Substitutions in a minibinder against a STAS/SEC14 domain protein

The target is a STAS/SEC14 domain-containing protein from Pseudomonadota, possibly a single domain of it. The site in question combines a helix with neighbouring strands and loops.

Target sequence: MIDQPTTVELQATGVRFFSRGDETAFFGWIKSFPFVEQIEGHGRTLFMKVNSSAIDEDGLRELLALFRRYGVDMAQLVAFDREEFAEWFRRADAYWHNDIFGSSSTSHNT

The starting design is a 68-residue minibinder: NEKPFRVPTDEEIEKKYKGQPSQFRMYDAIDKLRENGKTEYTLTEIENQLSDYSREIIEEVREFLKQQ

In silico complex, binder last:
């Protein structure tokens, strides 16, 4: 049995920069991530190759914050839903929960 | 000056910014110019349409349209 590659491709489409400082901050933040192996822009989409085996809790929290700040489609981050993160990542009251795990009618028992 | 400039195509944007991760600002700004189906803009119209953007981005868009 062969292990699957741990590279995950994320896409940031239509990110808006109102100033050059805004753009600089965005790319500076991404380039600080040791788990991002490559970025490439094509049209309106930034493609990011992420080494998912290199991401830890702090790294995933950084990615969540960047996606939230810049309006990147957070549903993609479900690719990082693993047992080691589950206690905090799947929390129903997290700001990202519905965007990643969808409407949670079954996970929200009143 | 009221000389209009043609709004670039996606292919023209890609040619100039090919492979640059920061090309988003140009696609976003050019999409803002396209919102109303308008295919030409004067320099004054560009500034008005992009009034929410910084001066640097407005001038970059103006220069890009002038290069065509």

Every structure and effect described here rests on computed predictions rather than measurements. Each step alters the incumbent, meaning the best binder so far. At first this is the starting design, which has no reliable placement on the target.

1. Does P21E + L33A + E60F compromise predicted binding relative to the incumbent? Yes, it does. Binder helix 2 gains an acid and loses a leucine, while helix 4 trades an acid for an aromatic ring. Neither design docks convincingly, so contacts cannot explain the loss.

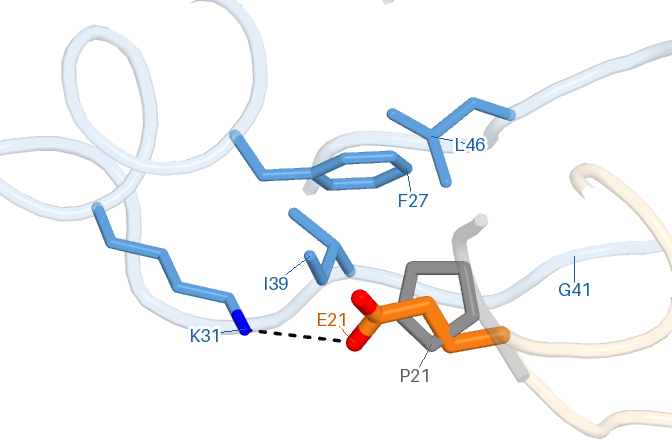
P21E is shown with the old side chain gray, the new one orange, and target F27, K31, I39, G41 and L46 blue. Throughout, dashed lines are the polar contacts of just the one model drawn; a bond that most other predictions lack is treated as absent in the text.

2. Is predicted complex formation favoured or disfavoured by R25E? Disfavoured. The substitution reverses a charge on binder helix 2, but without a dependable pose the cause stays open.

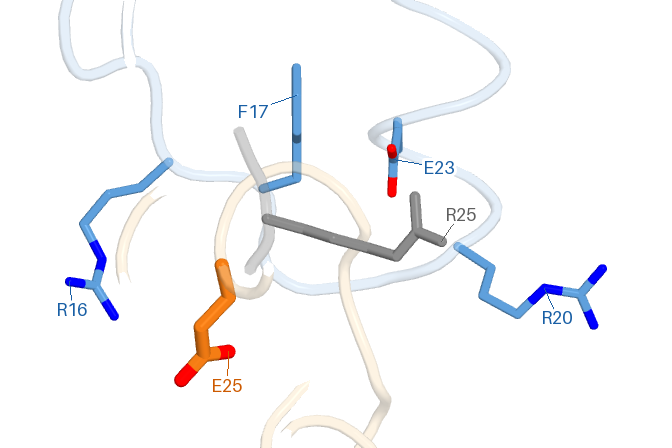
R25E is shown with target R16, F17, R20 and E23.

3. Does D10M + D31V + E60F make this a better binder in the prediction? No, a worse one. Acids on binder helices 1, 2 and 4 become hydrophobic, and the placement remains too uncertain to interpret.

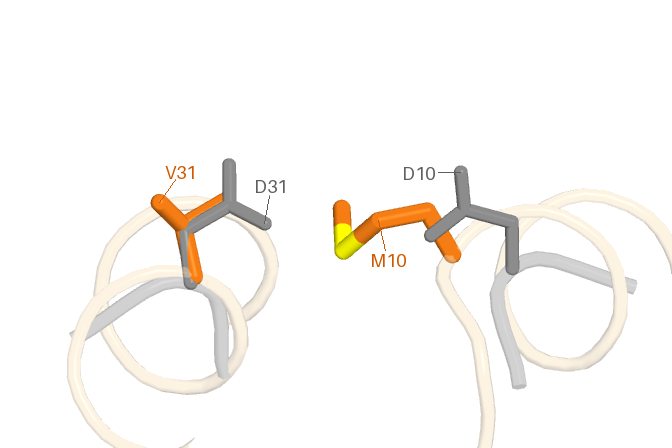
D10M + D31V is shown with the old binder laid onto the new pose and no target residue near enough to draw.

4. In predicted binding, is D28E an improvement or a regression? Neither; it performs about on par, and the starting design stays. The acid on binder helix 2 grows by one methylene, and the pose is still unresolved.

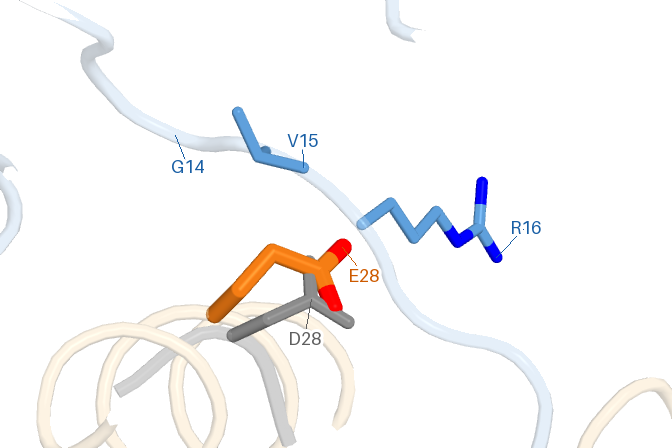
D28E is shown with target G14, V15 and R16.

5. Does E56W compromise modelled binding? No, it is an improvement and becomes the incumbent. A credible pose emerges, with the tryptophan on binder helix 4 resting against target S19, R20 and E23. Its broad ring may supply packing surface that the glutamate lacks.

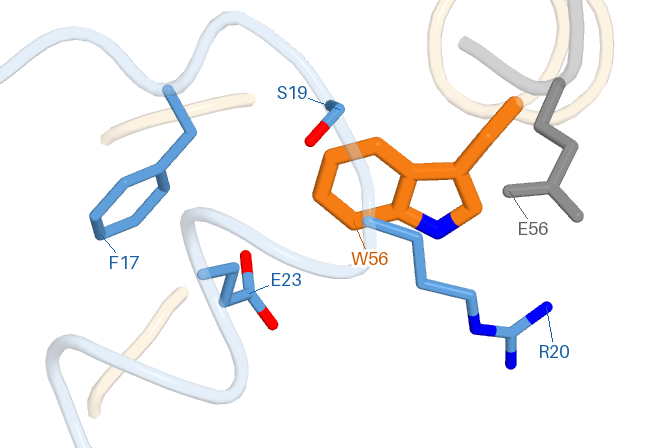
E56W is shown with target F17, S19, R20 and E23.

6. Is computed complex formation favoured or disfavoured by K18L + P21E + T44S? Strongly disfavoured. In the incumbent, P21 on helix 2 lies against target F27 and I39, while binder K18 in a loop and T44 on helix 3 make no lasting target contact. The variant loses its defined pose, and no single substitution can be blamed.

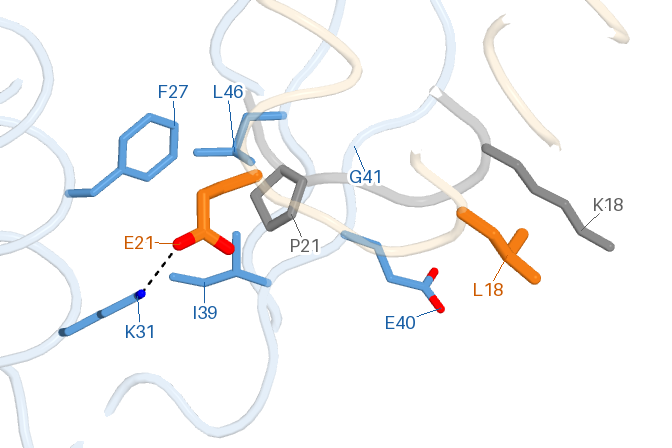
P21E + K18L is shown with target F27, K31, I39, E40, G41 and L46.

7. Does P21E + F24L + W56D make this a better predicted binder? Yes, and all three substitutions carry forward. On binder helix 2, E21 keeps the contact with target F27, gives up I39 and forms a salt bridge with K31. Binder L24 touches only target L46, where the phenylalanine also reaches V15, F17, F27 and R44. Of the tryptophan's partners, binder D56 retains target R20.

Elsewhere, binder D28 and D52 gain contacts with target R16 and F18 respectively, binder S22 leaves target F27, and binder R25 nears the like-charged target R20. Better charge pairing and a less bulky fit may both help, but their shares cannot be separated.

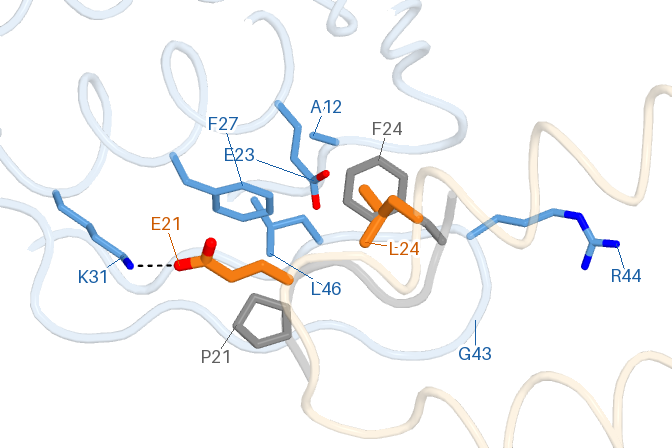
F24L + P21E is shown with target A12, E23, F27, K31, G43, R44 and L46.

8. In expected binding, is D10Q an improvement or a regression? A large regression. D10 on binder helix 1 forms a salt bridge with target R44, and the variant no longer docks reliably. A neutral amide probably cannot replace that charge pair.

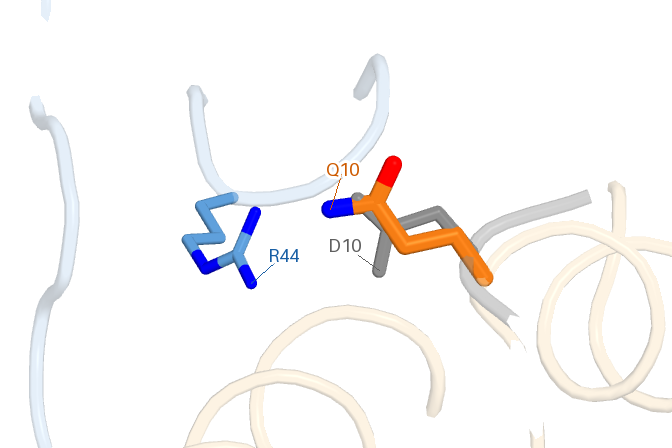
D10Q is shown with target R44.

9. Does R25Y + Y27N + R34Q compromise predicted binding? Yes, severely, and the pose becomes uncertain. On the incumbent's helix 2, R25 touches target F17 and pairs with target E23, while Y27 covers target G43 and R44. Losing these contacts may outweigh any relief from removing binder R25 and R34 from beside the like-charged target R20 and R44.

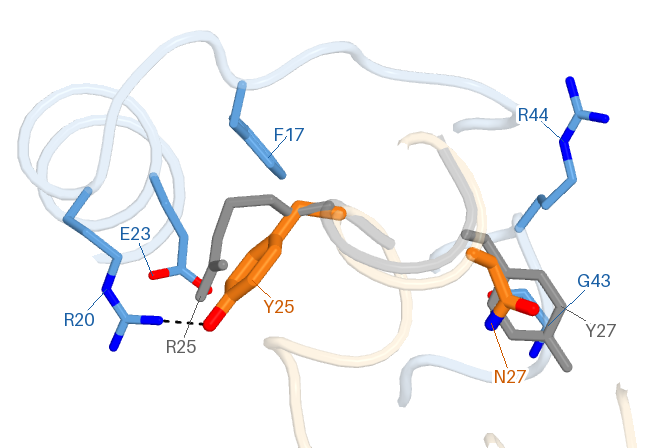
R25Y + Y27N is shown with target F17, R20, E23, G43 and R44.

10. Is modelled complex formation favoured or disfavoured by S22D? Disfavoured. Either side chain on binder helix 2 only grazes target E23, but aspartate brings a negative charge that may repel it. Binder D52 also loses its contact with target F18.

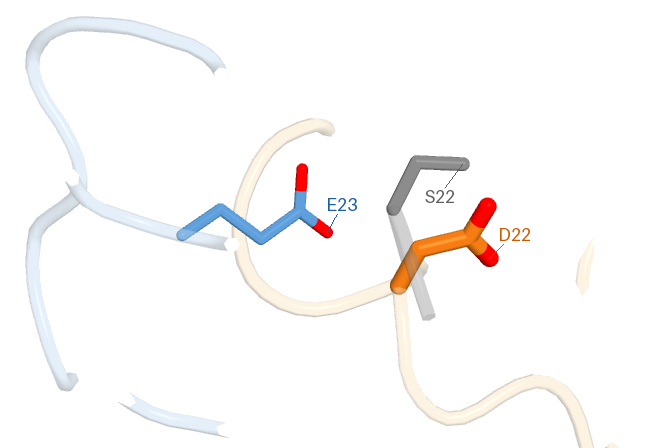
S22D is shown with target E23.

11. Is D28W expected to make this a better binder? No, a far worse one. D28 on binder helix 2 lies against target R16 and forms a salt bridge with it. Tryptophan removes the charge and adds bulk, either of which could explain why the variant finds no settled pose.

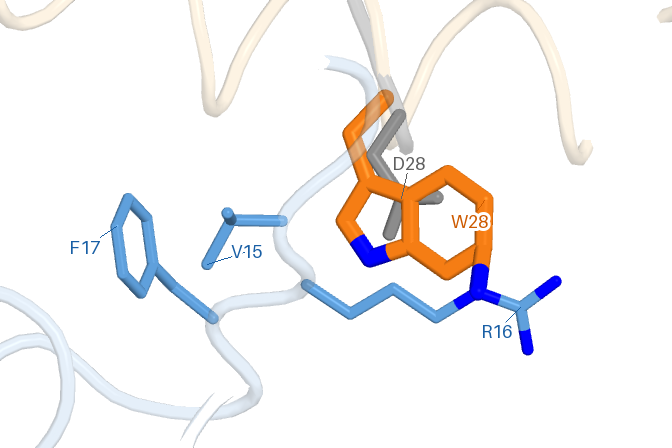
D28W is shown with target V15, R16 and F17.

12. In computed binding, is L24Y an improvement or a regression? A large regression, despite added contacts. The leucine on binder helix 2 meets only target L46, whereas tyrosine also reaches F17, R44 and T45 and hydrogen-bonds to the backbone of A12. The larger ring may crowd the site or bury its hydroxyl at a cost, though the contacts alone do not show this.

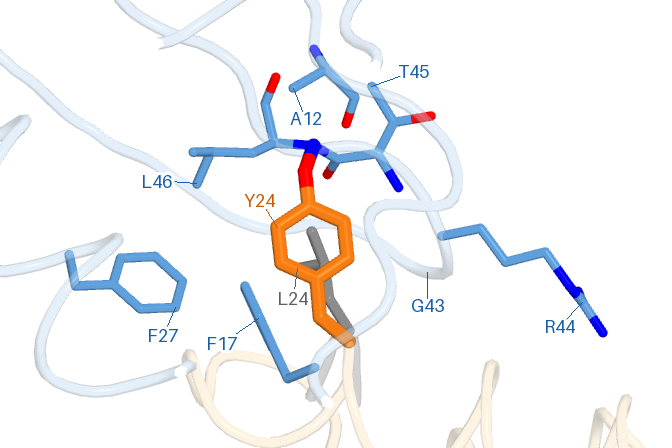
L24Y is shown with target A12, F17, F27, G43, R44, T45 and L46.

13. Does A29I compromise predicted binding? No, it is a large improvement and gives the new incumbent. Neither side chain at this helix 2 position makes sustained contact with the target, but nearby binder D31 now rests against target R44. The effect seems indirect, with isoleucine perhaps steadying the helix within the binder's own fold.

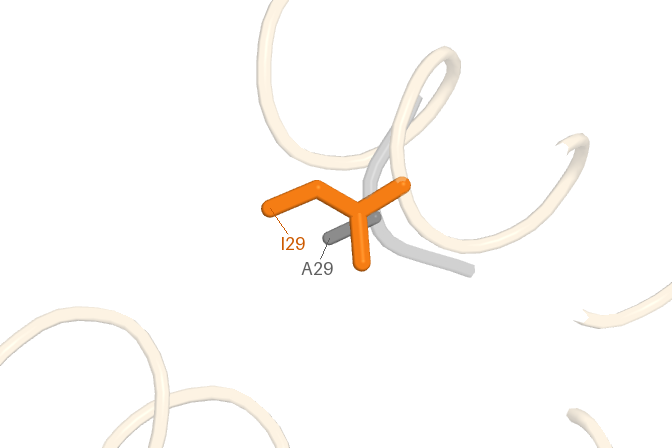
A29I is shown with no target residue near enough to draw.

14. Is predicted complex formation favoured or disfavoured by Q23S? Strongly disfavoured. Both side chains on binder helix 2 merely brush target G41, H42 and G43, so local contacts explain little. However, binder D31 loses its packing against target R44, and binder D56 loses the salt bridge it makes with target R20 in the incumbent, suggesting a wider shift.

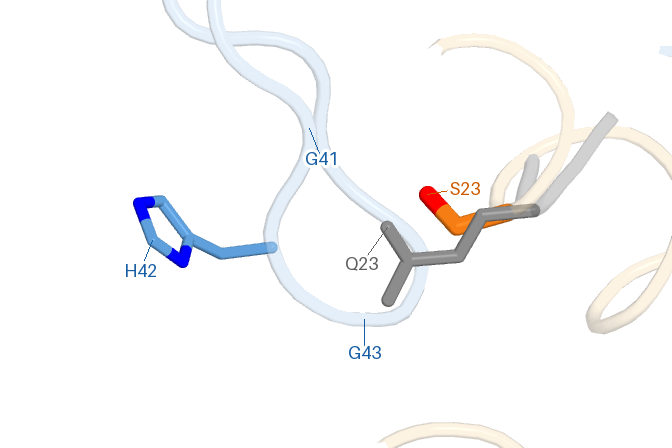
Q23S is shown with target G41, H42 and G43.

15. Does E14K make this a better binder as modelled? No, a worse one. Reversing this charge on binder helix 1 removes a glancing contact with target G43, and the bridge from binder D56 to target R20 disappears. Extra positive charge may suit this arginine-rich site poorly.

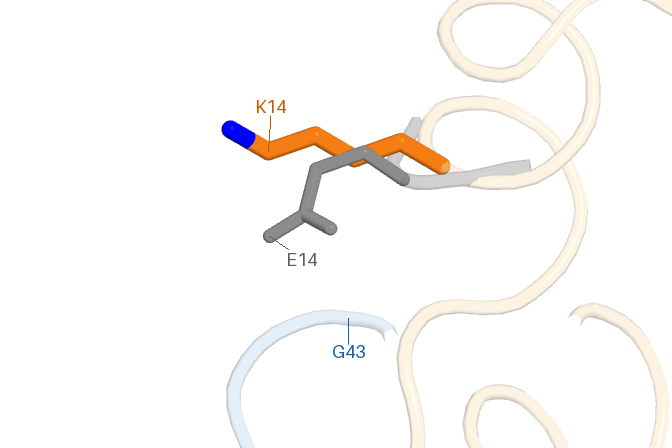
E14K is shown with target G43.

16. In predicted binding, is D56L an improvement or a regression? A large regression, with no trustworthy pose. Leucine on binder helix 4 cannot keep the aspartate's salt bridge to target R20, which probably matters here. Since tryptophan beats glutamate at this position in step 5, an acid's value seems to depend on its length or on the surrounding design.

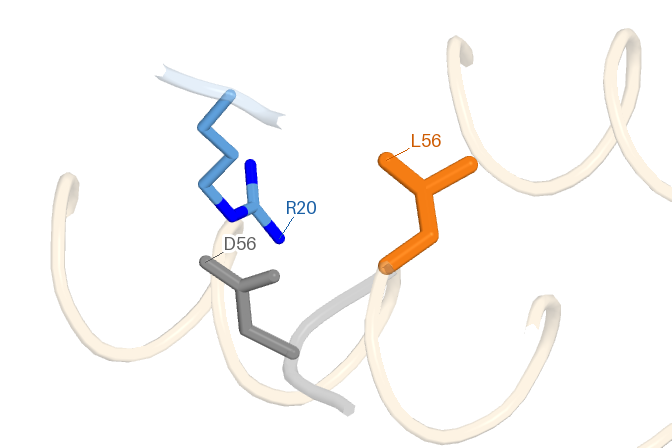
D56L is shown with target R20, the variant laid onto the incumbent's pose.

17. Does E21M + R34D + D56Q compromise expected binding? Yes, severely, leaving the placement unclear. The substitutions remove the salt bridges from binder E21 to target K31 and from binder D56 to target R20. Those losses may outweigh any easing of repulsion between binder E21 and target E23, or binder R34 and target R44.

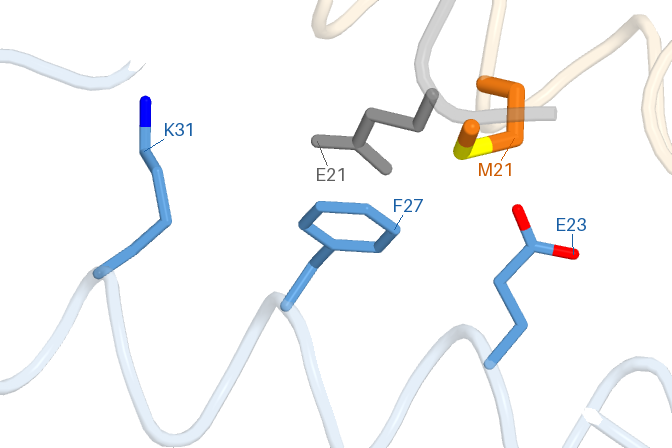
E21M is shown with target E23, F27 and K31.

18. Is computed complex formation favoured or disfavoured by D10E + D28E + E60K? Strongly disfavoured, and the pose is lost. In the incumbent, D10, D28 and E60 pair with target R44, R16 and R20 respectively. Lysine on binder helix 4 may repel target R20, and the longer acids may fit less well, but these effects are not isolated.

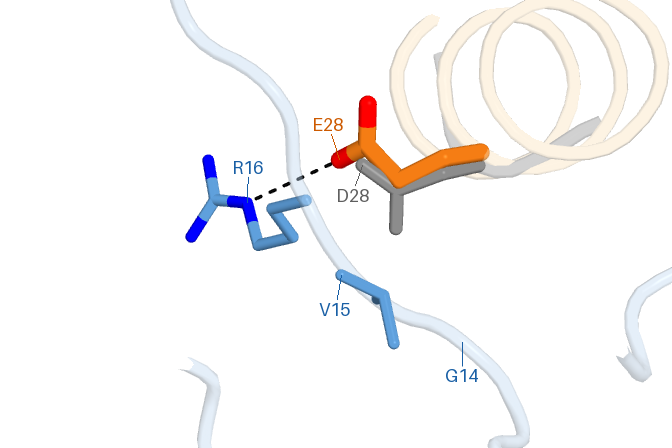
D28E is shown with target G14, V15 and R16.

The best design is the incumbent from step 13, which differs from the start by P21E + F24L + A29I + E56D. It is predicted to bind far better than the start, with a confidently modelled interface.

Final sequence: NEKPFRVPTDEEIEKKYKGQESQLRMYDIIDKLRENGKTEYTLTEIENQLSDYSRDIIEEVREFLKQQ

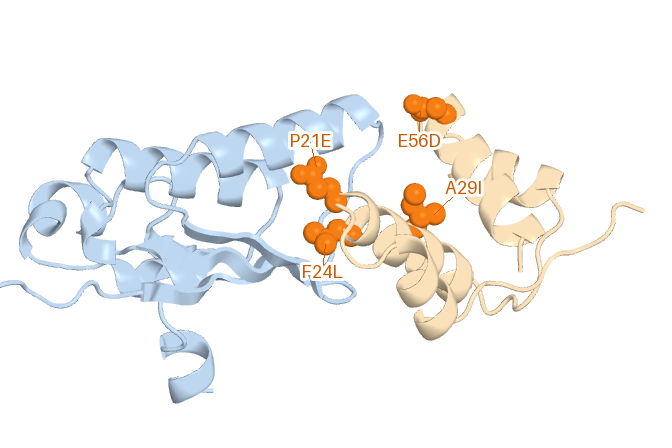
The final complex is shown with the target pale blue, the binder pale orange and the side chains that differ from the start as orange spheres.

The predictions favour a binder that meets this target's basic residues with acids: binder D10 and D31 at target R44, D28 at target R16, D56 and E60 at target R20, and E21 at target K31. Binder R25 supplies the opposite pairing with target E23. For packing, they favour leucine at binder position 24 against target L46, and tyrosine at 27 over target G43 and R44. Binder D52, Y53, S54 and I57 line the target stretch from F17 to S19, with a backbone hydrogen bond between binder S54 and target F18. Isoleucine at binder position 29 and glutamine at 23 are preferred despite little or no direct contact.

The predictions disfavour neutral replacements for binder D10, D28 or D56 in this pose, tyrosine at 24, aspartate at 22 beside target E23, and lysine at 14. At this site they appear to reward matched charges and a well-seated helix more than additional contacts.